# Reading a minibinder's interface with a cupin domain

The starting design is a helical minibinder of 94 residues, set against a cupin type-2 domain-containing protein from Micromonosporaceae.

Target sequence: MRIMTYPVEQGRDITDFGSSGVKFCPLTRIGRGGVAVMHVAAGGEIGRHPATVDQLFVVVAGRGSVCGHDGVWEPIATGKAAFWAAGEEHTTRADEPLVAVVIEVSQETVANHPAS

Starting binder: MESVEERLARIFRIRDPRELALNIVDEFFDDEEVRRDPEGFARELVRRFRGMPPEEALRALRYAQAASMGDEALSEAIRLAYRVYKEEVERARR

Modelled complex:
């Protein structure tokens, strides 16, 4: 067993894609994806970028707005998650200090289903 | 033992920008050569991307930036490569 931490103070600053107020706390890799915690300060933004694999953005504290490929902003808060497909450009803005668990899942291809 | 250059040569046979980026990050995650010489790694990346259509190379670099967030040294090297390559492309268009 390992206890892992994700305090905002130890997070890596993310400035890629014009991001501001973003701290990134990796937890683990899982294949080509993984699990991390993102902290977005009030008024902060995770700038527009493509999902590398399918992604869940699970809000566990705070609130803000998200959008995907269509550019339509949707409110998001504690208890909600956004899903973005691989290749989908997406953006996040925080109204309050926002904490999200980011879960990235690689489905190697549509052909990568079990043989039975 | 393959050099950084040899490893990148093998990976750059992949032409799809997203798959290329994912393979770069997979190969070089927690890599000691990247940590030791991130600027050298960035130079080799730029050299390899010059052999691709610029639009595809820029897409691959954006994917690689996104995929490398969990590795500080790799992310910094990719960011440097992206800045250098993008400036070269923009300068060539002026």
């Amino acid at each position: 067993m390992r206890i892992m931490t994700y305090p905002v103070e130890q997070g890596r600053d993310i400035t890629d894609f014009g991001s501001s107020g973003v701290k990134f706390c990796p937890l683990t890799r899982i294949g080509r994806g993984g699990v991390a915690v993102m902290h977005v300060a009030a008024g902060g933004e995770i700038g527009r970028h493509p999902a590398t694999v399918d992604q869940l953005f699970v809000v566990v504290a705070g609130r803000g707005s998200v959008c995907g490929h269509d550019g339509v902003w949707e409110p998001i808060a504690t208890g909600k998650a956004a899903f973005w497909a691989a290749g989908e450009e997406h953006t996040t803005r925080a109204d309050e200090p926002l904490v999200a668990v980011v879960i990235e899942v690689s489905q190697e291809t549509v052909a990568n289903h079990p043989a039975s | 033992m393959e050099s950084v250059e040899e490893r990148l040569a093998r990976i750059f046979r992949i032409r799809d920008p997203r798959e290329l980026a994912l393979n770069i990050v997979d190969e070089f995650f927690d890599d000691e050569e990247v940590r030791r010489d991130p600027e050298g790694f960035a130079r080799e990346l730029v050299r390899r991307f010059r052999g691709m259509p610029p639009e595809e190379a820029l897409r691959a670099l954006r994917y690689a930036q996104a995929a490398s967030m969990g590795d500080e040294a790799l992310s910094e090297a990719i960011r440097l490569a992206y800045r250098v390559y993008k400036e070269e492309v923009e300068r060539a268009r002026r």

The binder's second helix and the following loop face target Arg29, Arg32 and Thr52. Its fifth helix lies across target Phe17, Pro50 and Thr52, and its sixth meets the target loop carrying Arg12 and Asp16.

All structures and binding outcomes here are computed, not measured. Each trial makes replacements in the binder and is compared with the incumbent, the best design so far.

## Phe29Trp and Gln65Ile

Binder Phe29, in a loop, rests against target Arg29, while Gln65 hydrogen-bonds to target Asp16 and leans on Phe17. Would these replacements tighten or loosen the grip?

Tighten it, by prediction, and this becomes the incumbent. Trp29 keeps the arginine contact, and Ile65 packs against target Asp16 and Phe17, although binder Ser75 loses its hydrogen bond to target Arg12. Added nonpolar surface may explain the gain, but neither replacement can be credited alone.

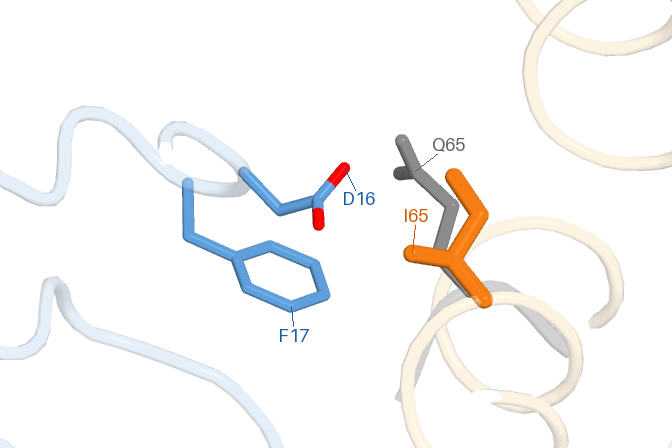
Gln65Ile beside target Asp16 and Phe17, with the old side chain gray, the new one orange and target residues blue. Each close-up shows one of several predicted models, with close polar atoms joined by dashes; the text follows the consensus of the predictions, so the two can differ.

## Met69Phe and Glu72Gln

Binder Met69 touches target Phe24 and hydrogen-bonds through its backbone to Arg12, which Glu72 also contacts. Does this pair make a weaker binder?

Not weaker, just about equivalent in the prediction, so the incumbent stays. Phe69 reaches target Ile14 and Met38 as well, but Gln72 only grazes Arg12, and binder Asp26 loses its salt bridge to target Arg32. Gains and losses may cancel.

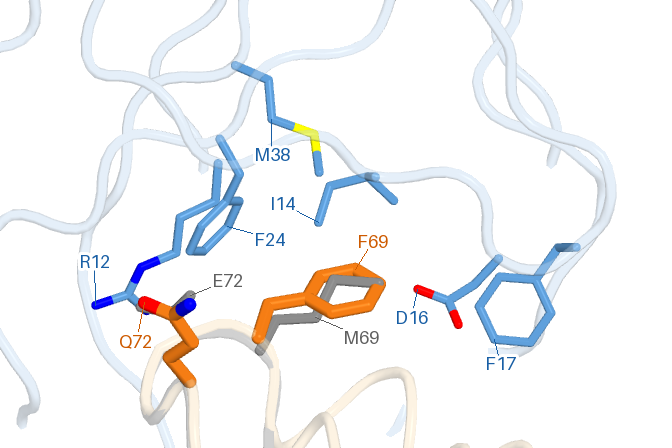
Met69Phe and Glu72Gln near target Arg12, Ile14, Phe24 and Met38.

## Leu22Ile

Binder Leu22, on the second helix, sits against target Arg32 and Val53. How would you characterise the effect of isoleucine here?

Neutral: predicted binding is essentially unaltered. Ile22 trades Val53 for Thr52, and binder Glu19 loses its salt bridge to Arg32. A similarly sized hydrophobic side chain seems to serve equally well.

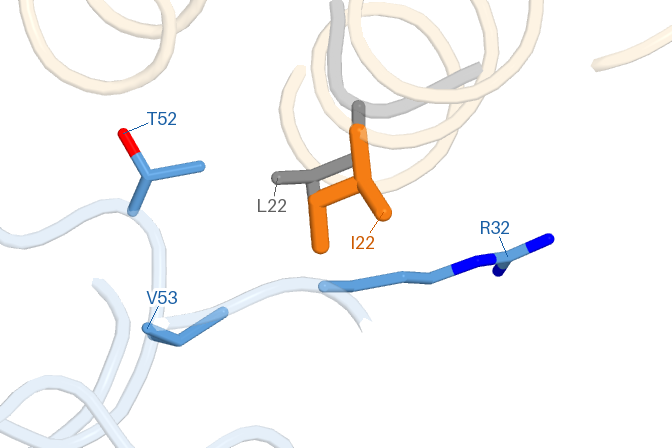
Leu22Ile beside target Arg32, Thr52 and Val53.

## Tyr63Val and Glu72Trp

Binder Tyr63, on the fifth helix, spans target Pro50, Thr52 and Gly87; Glu72 lies against target Arg12. Do these replacements make the binder stick better?

No, they make predicted binding worse. Trp72 adds contact with target Ile14, but Val63 reaches only Pro50. Losing the ring's broad coverage is a plausible cause, though the tryptophan may contribute.

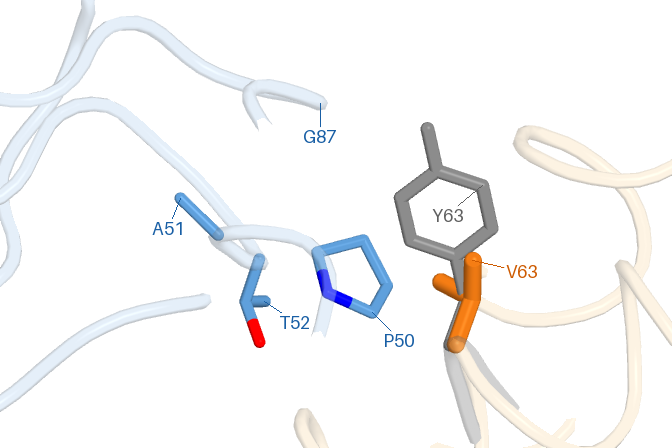
Tyr63Val near target Pro50, Thr52 and Gly87.

## Asp26Tyr and Trp29Tyr

Binder Asp26 forms salt bridges with target Arg29 and Arg32, and binder Trp29 lies against the first of those arginines. Would two tyrosines tighten or loosen the grip?

Loosen it greatly, the prediction says. The variant cannot be placed reliably, so its contacts are unknown. Swapping a small acid for a bulky ring beside two arginines could be costly, but the two replacements cannot be separated.

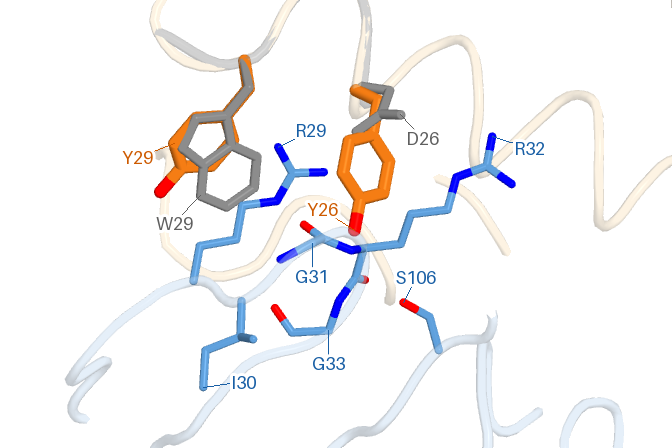
Asp26Tyr and Trp29Tyr, laid onto the earlier design's pose, near target Arg29 and Arg32.

## Ser75His

Binder Ser75, on the sixth helix, has no lasting contact with the target in the incumbent. Does histidine make this a weaker binder?

Not weaker; it is predicted to be stronger, and becomes the incumbent. His75 hydrogen-bonds to target Arg12 and Asp16, and binder Arg79 gains a hydrogen bond to target Thr15. Histidine is longer than serine and can both donate and accept hydrogen bonds, which probably suits a loop bearing both charges.

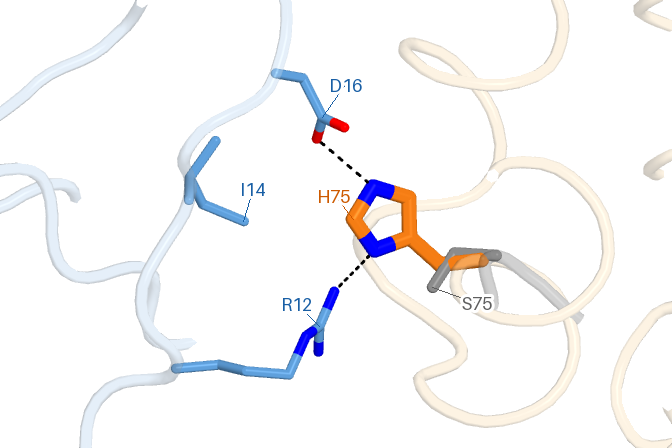
Ser75His beside target Arg12 and Asp16.

## Leu22Phe and Arg79Tyr

Binder Leu22 touches target Arg32. Arg79, on the sixth helix, hydrogen-bonds to target Thr15 and forms a salt bridge with Asp16. What is the effect of making both aromatic?

Unfavourable: predicted binding suffers. Phe22 adds target Thr52 and Val53, but Tyr79 merely rests on Asp16, and binder Ala66 and Ala67 lose contact with target Phe17 and Thr52. The bulk may unsettle the fifth helix's fit, or the lost polar bonds may matter.

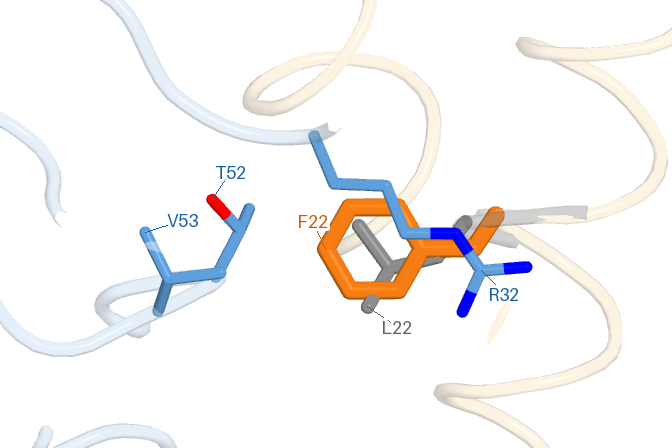
Leu22Phe beside target Arg32, Thr52 and Val53.

## Arg62Lys and Met69His

Binder Arg62 touches target Phe17, hydrogen-bonds to the Arg48 backbone and pairs with Glu89. Met69 now lies against target Ile14 and Phe24. Does the binder stick better with these replacements?

No, binding is expected to worsen. His69 keeps those contacts and adds a hydrogen bond to target Asp16, while Lys62 packs on Phe17 and Pro50 but loses both polar links. Lysine retains the charge but lacks arginine's reach and forked tip, a possible explanation alongside the more polar residue at 69.

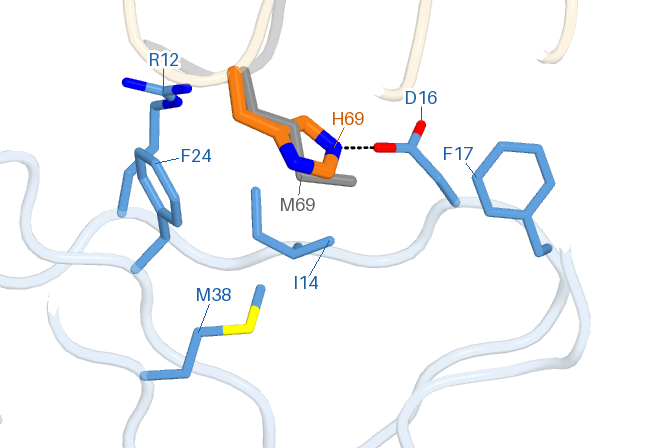
Met69His near target Ile14, Asp16 and Phe24.

## Gly70Ala

Binder Gly70, in a loop, just brushes target Arg12, Phe24 and Pro26. Would alanine tighten or loosen the grip?

Neither, according to the prediction. Ala70 settles against Phe24 and Pro26, so a methyl group fits, but apparently buries too little to matter.

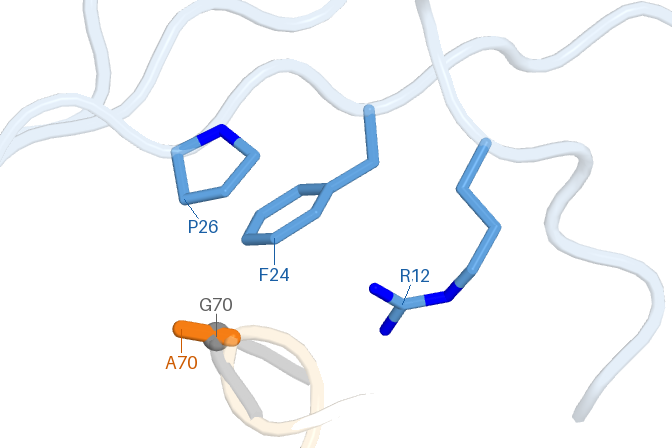
Gly70Ala near target Arg12, Phe24 and Pro26.

## Arg36Lys and Ala92Arg

Binder Arg36 and Ala92, on the third and sixth helices, make no lasting target contact. Do these replacements weaken binding?

No, the variant is computed to be about equivalent. Neither new side chain engages the target, which likely explains the indifference.

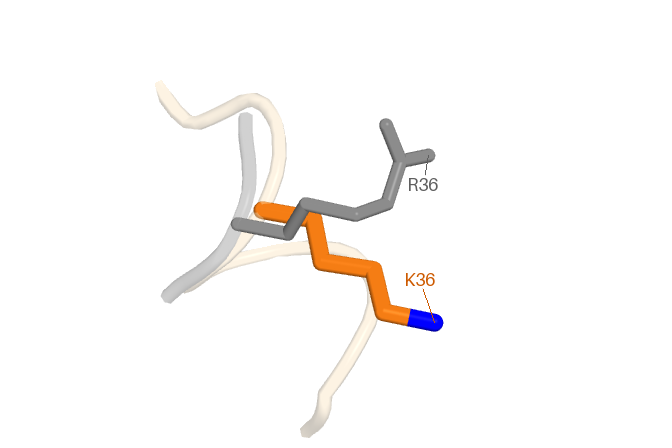
Arg36Lys, with no target residue close enough to be drawn.

## Glu19Pro and Asp26Gln

Binder Glu19 and Asp26, on the second helix, both form salt bridges with target Arg32, and Asp26 also with Arg29. How does removing both acids affect binding?

The predicted effect is neutral. Pro19 makes no steady contact, but Gln26 and binder Asn23 hydrogen-bond to Arg32. Uncharged polar partners can apparently stand in for these salt bridges.

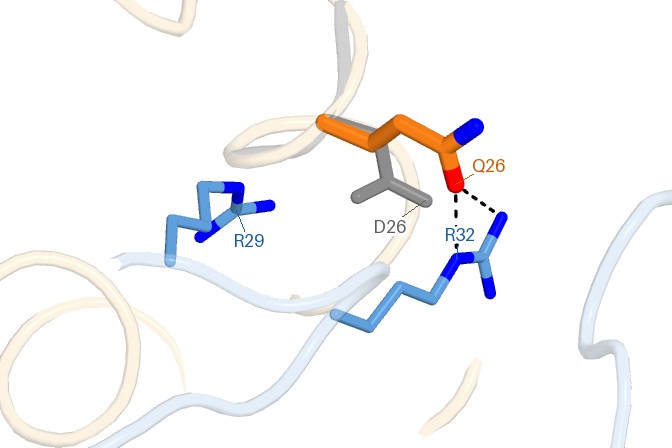
Asp26Gln beside target Arg29 and Arg32.

## Glu72Gln

Binder Glu72, on the sixth helix, lies against target Arg12. Does glutamine, on its own, make the binder stick better?

No, predicted binding stays roughly where it was. Gln72 keeps the contact, suggesting that the negative charge contributes little.

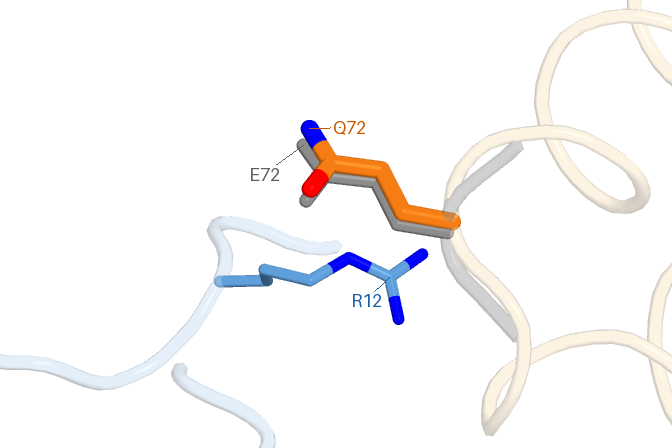
Glu72Gln beside target Arg12.

## Val25Thr and Arg79Ser

Binder Val25 only skims target Arg29, whereas Arg79 bonds to target Thr15 and Asp16. Would these replacements tighten or loosen the grip?

Probably neither, in the model. Thr25 stays marginal, and Ser79 hydrogen-bonds to Asp16. The salt bridge thus seems dispensable, so its loss alone is unlikely to explain the earlier result with Tyr79.

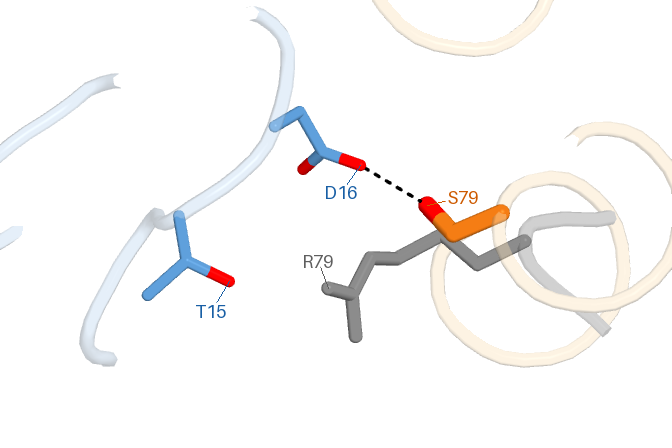
Arg79Ser near target Thr15 and Asp16.

## Arg18Lys and Leu22Ala

On the second helix, binder Arg18 hydrogen-bonds to the backbone of target Thr52, and Leu22 touches target Arg32. Does this pair make a weaker binder?

Yes, a weaker one is predicted. Lys18 loses the bond and only grazes target Gly87, while Ala22 still touches Arg32. Binder Tyr63 picks up a bond to the Thr52 backbone but leaves Gly87. Either the lost arginine or the smaller side chain at 22 could be responsible.

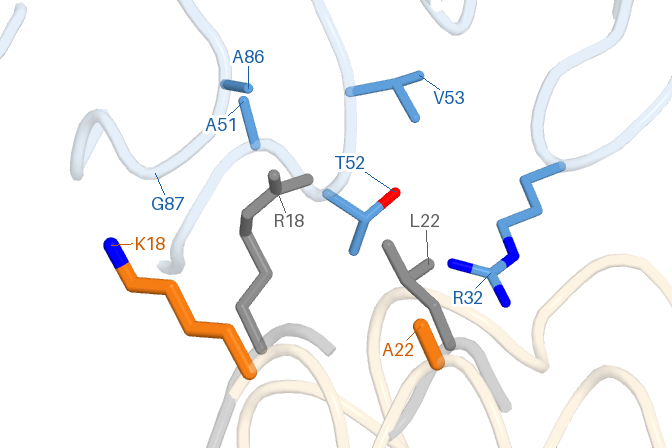
Arg18Lys and Leu22Ala near target Arg32, Thr52 and Gly87.

## Leu22Asn and Ala66Leu

Binder Leu22 meets target Arg32, and Ala66, on the fifth helix, sits against target Phe17. How would you characterise these replacements?

Strongly unfavourable: predicted binding suffers greatly. Asn22 still touches Arg32, and Leu66 adds target His49, Pro50 and Thr52. However, binder Arg62 loses its links to target Arg48 and Glu89, and Tyr63 leaves Gly87. Leucine may wedge its neighbours away, although the polar residue at 22 could share the blame.

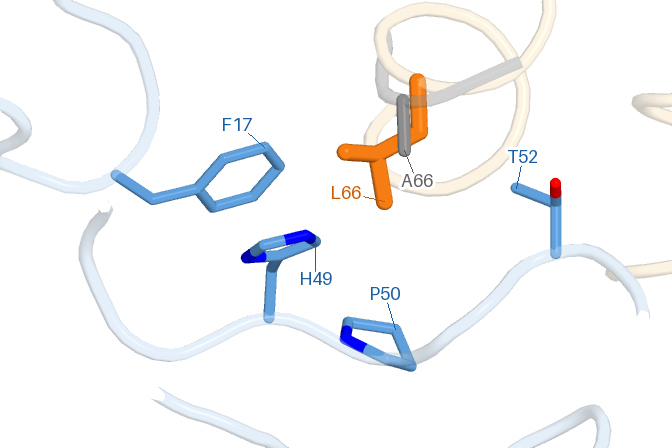
Ala66Leu among target Phe17, His49, Pro50 and Thr52.

## His75Ser and Val84Glu

Binder His75 hydrogen-bonds to target Arg12 and Asp16; Val84, further along the same helix, has no lasting target contact. Does this pair make the binder stick better?

No, it makes predicted binding worse. Ser75 scarcely reaches Arg12, binder Arg79 loses its bond to target Thr15, and Glu84 remains unengaged. Since histidine helped on its own, its removal is the likely cause.

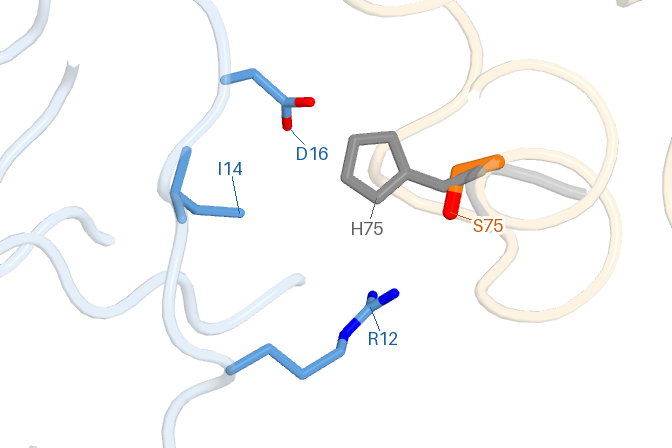
His75Ser near target Arg12 and Asp16.

## Tyr63Lys

Binder Tyr63 covers target Pro50, Thr52 and Gly87. Would lysine tighten or loosen the grip?

It is predicted to loosen it greatly. Lys63 touches only Pro50, as valine did, and binder Met69 loses contact with target Ile14. A flexible, charged chain is probably a poor substitute for a flat ring on this uncharged patch.

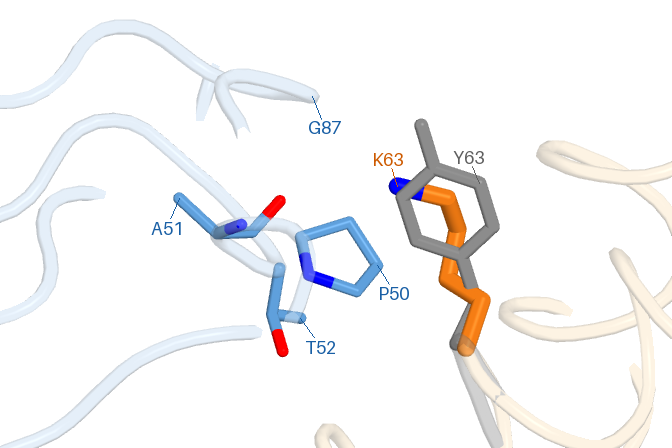
Tyr63Lys near target Pro50, Thr52 and Gly87.

## The final design and what the target wants

The best design carries Phe29Trp, Gln65Ile and Ser75His. It is predicted to bind far better than the start, with a confidently modelled interface.

Final binder: MESVEERLARIFRIRDPRELALNIVDEFWDDEEVRRDPEGFARELVRRFRGMPPEEALRALRYAIAASMGDEALHEAIRLAYRVYKEEVERARR

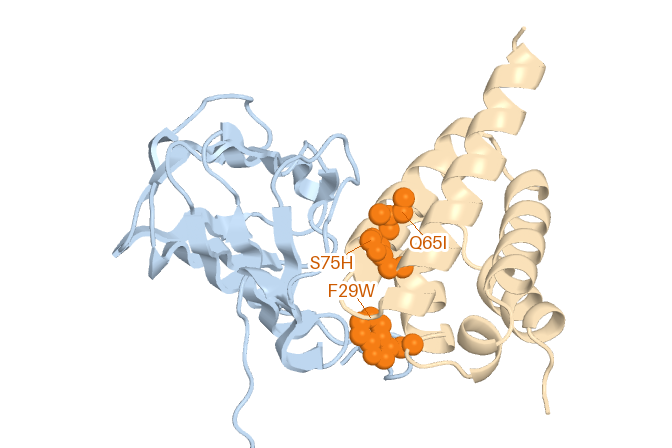
The whole final complex, with the target pale blue, the binder pale orange and side chains that differ from the start as orange spheres.

The predictions most clearly favor tyrosine at binder position 63, over target Pro50, Thr52 and Gly87, and histidine at 75, between target Arg12 and Asp16. They favor Trp29 and Ile65 as a pair, against target Arg29 and Phe17 respectively.

Less certainly, since the evidence comes from paired replacements, they favor arginines at binder positions 18 and 62 to reach the target's backbone, leucine or isoleucine at 22, a small residue at 66, and methionine or phenylalanine at 69. Binder positions 26 and 79 appear to accept uncharged hydrogen-bonding side chains, and 72 needs no charge.

The predictions argue against losing the ring at 63, placing tyrosines at both 26 and 29, and adding bulk that gains contacts at the expense of its neighbours' bonds.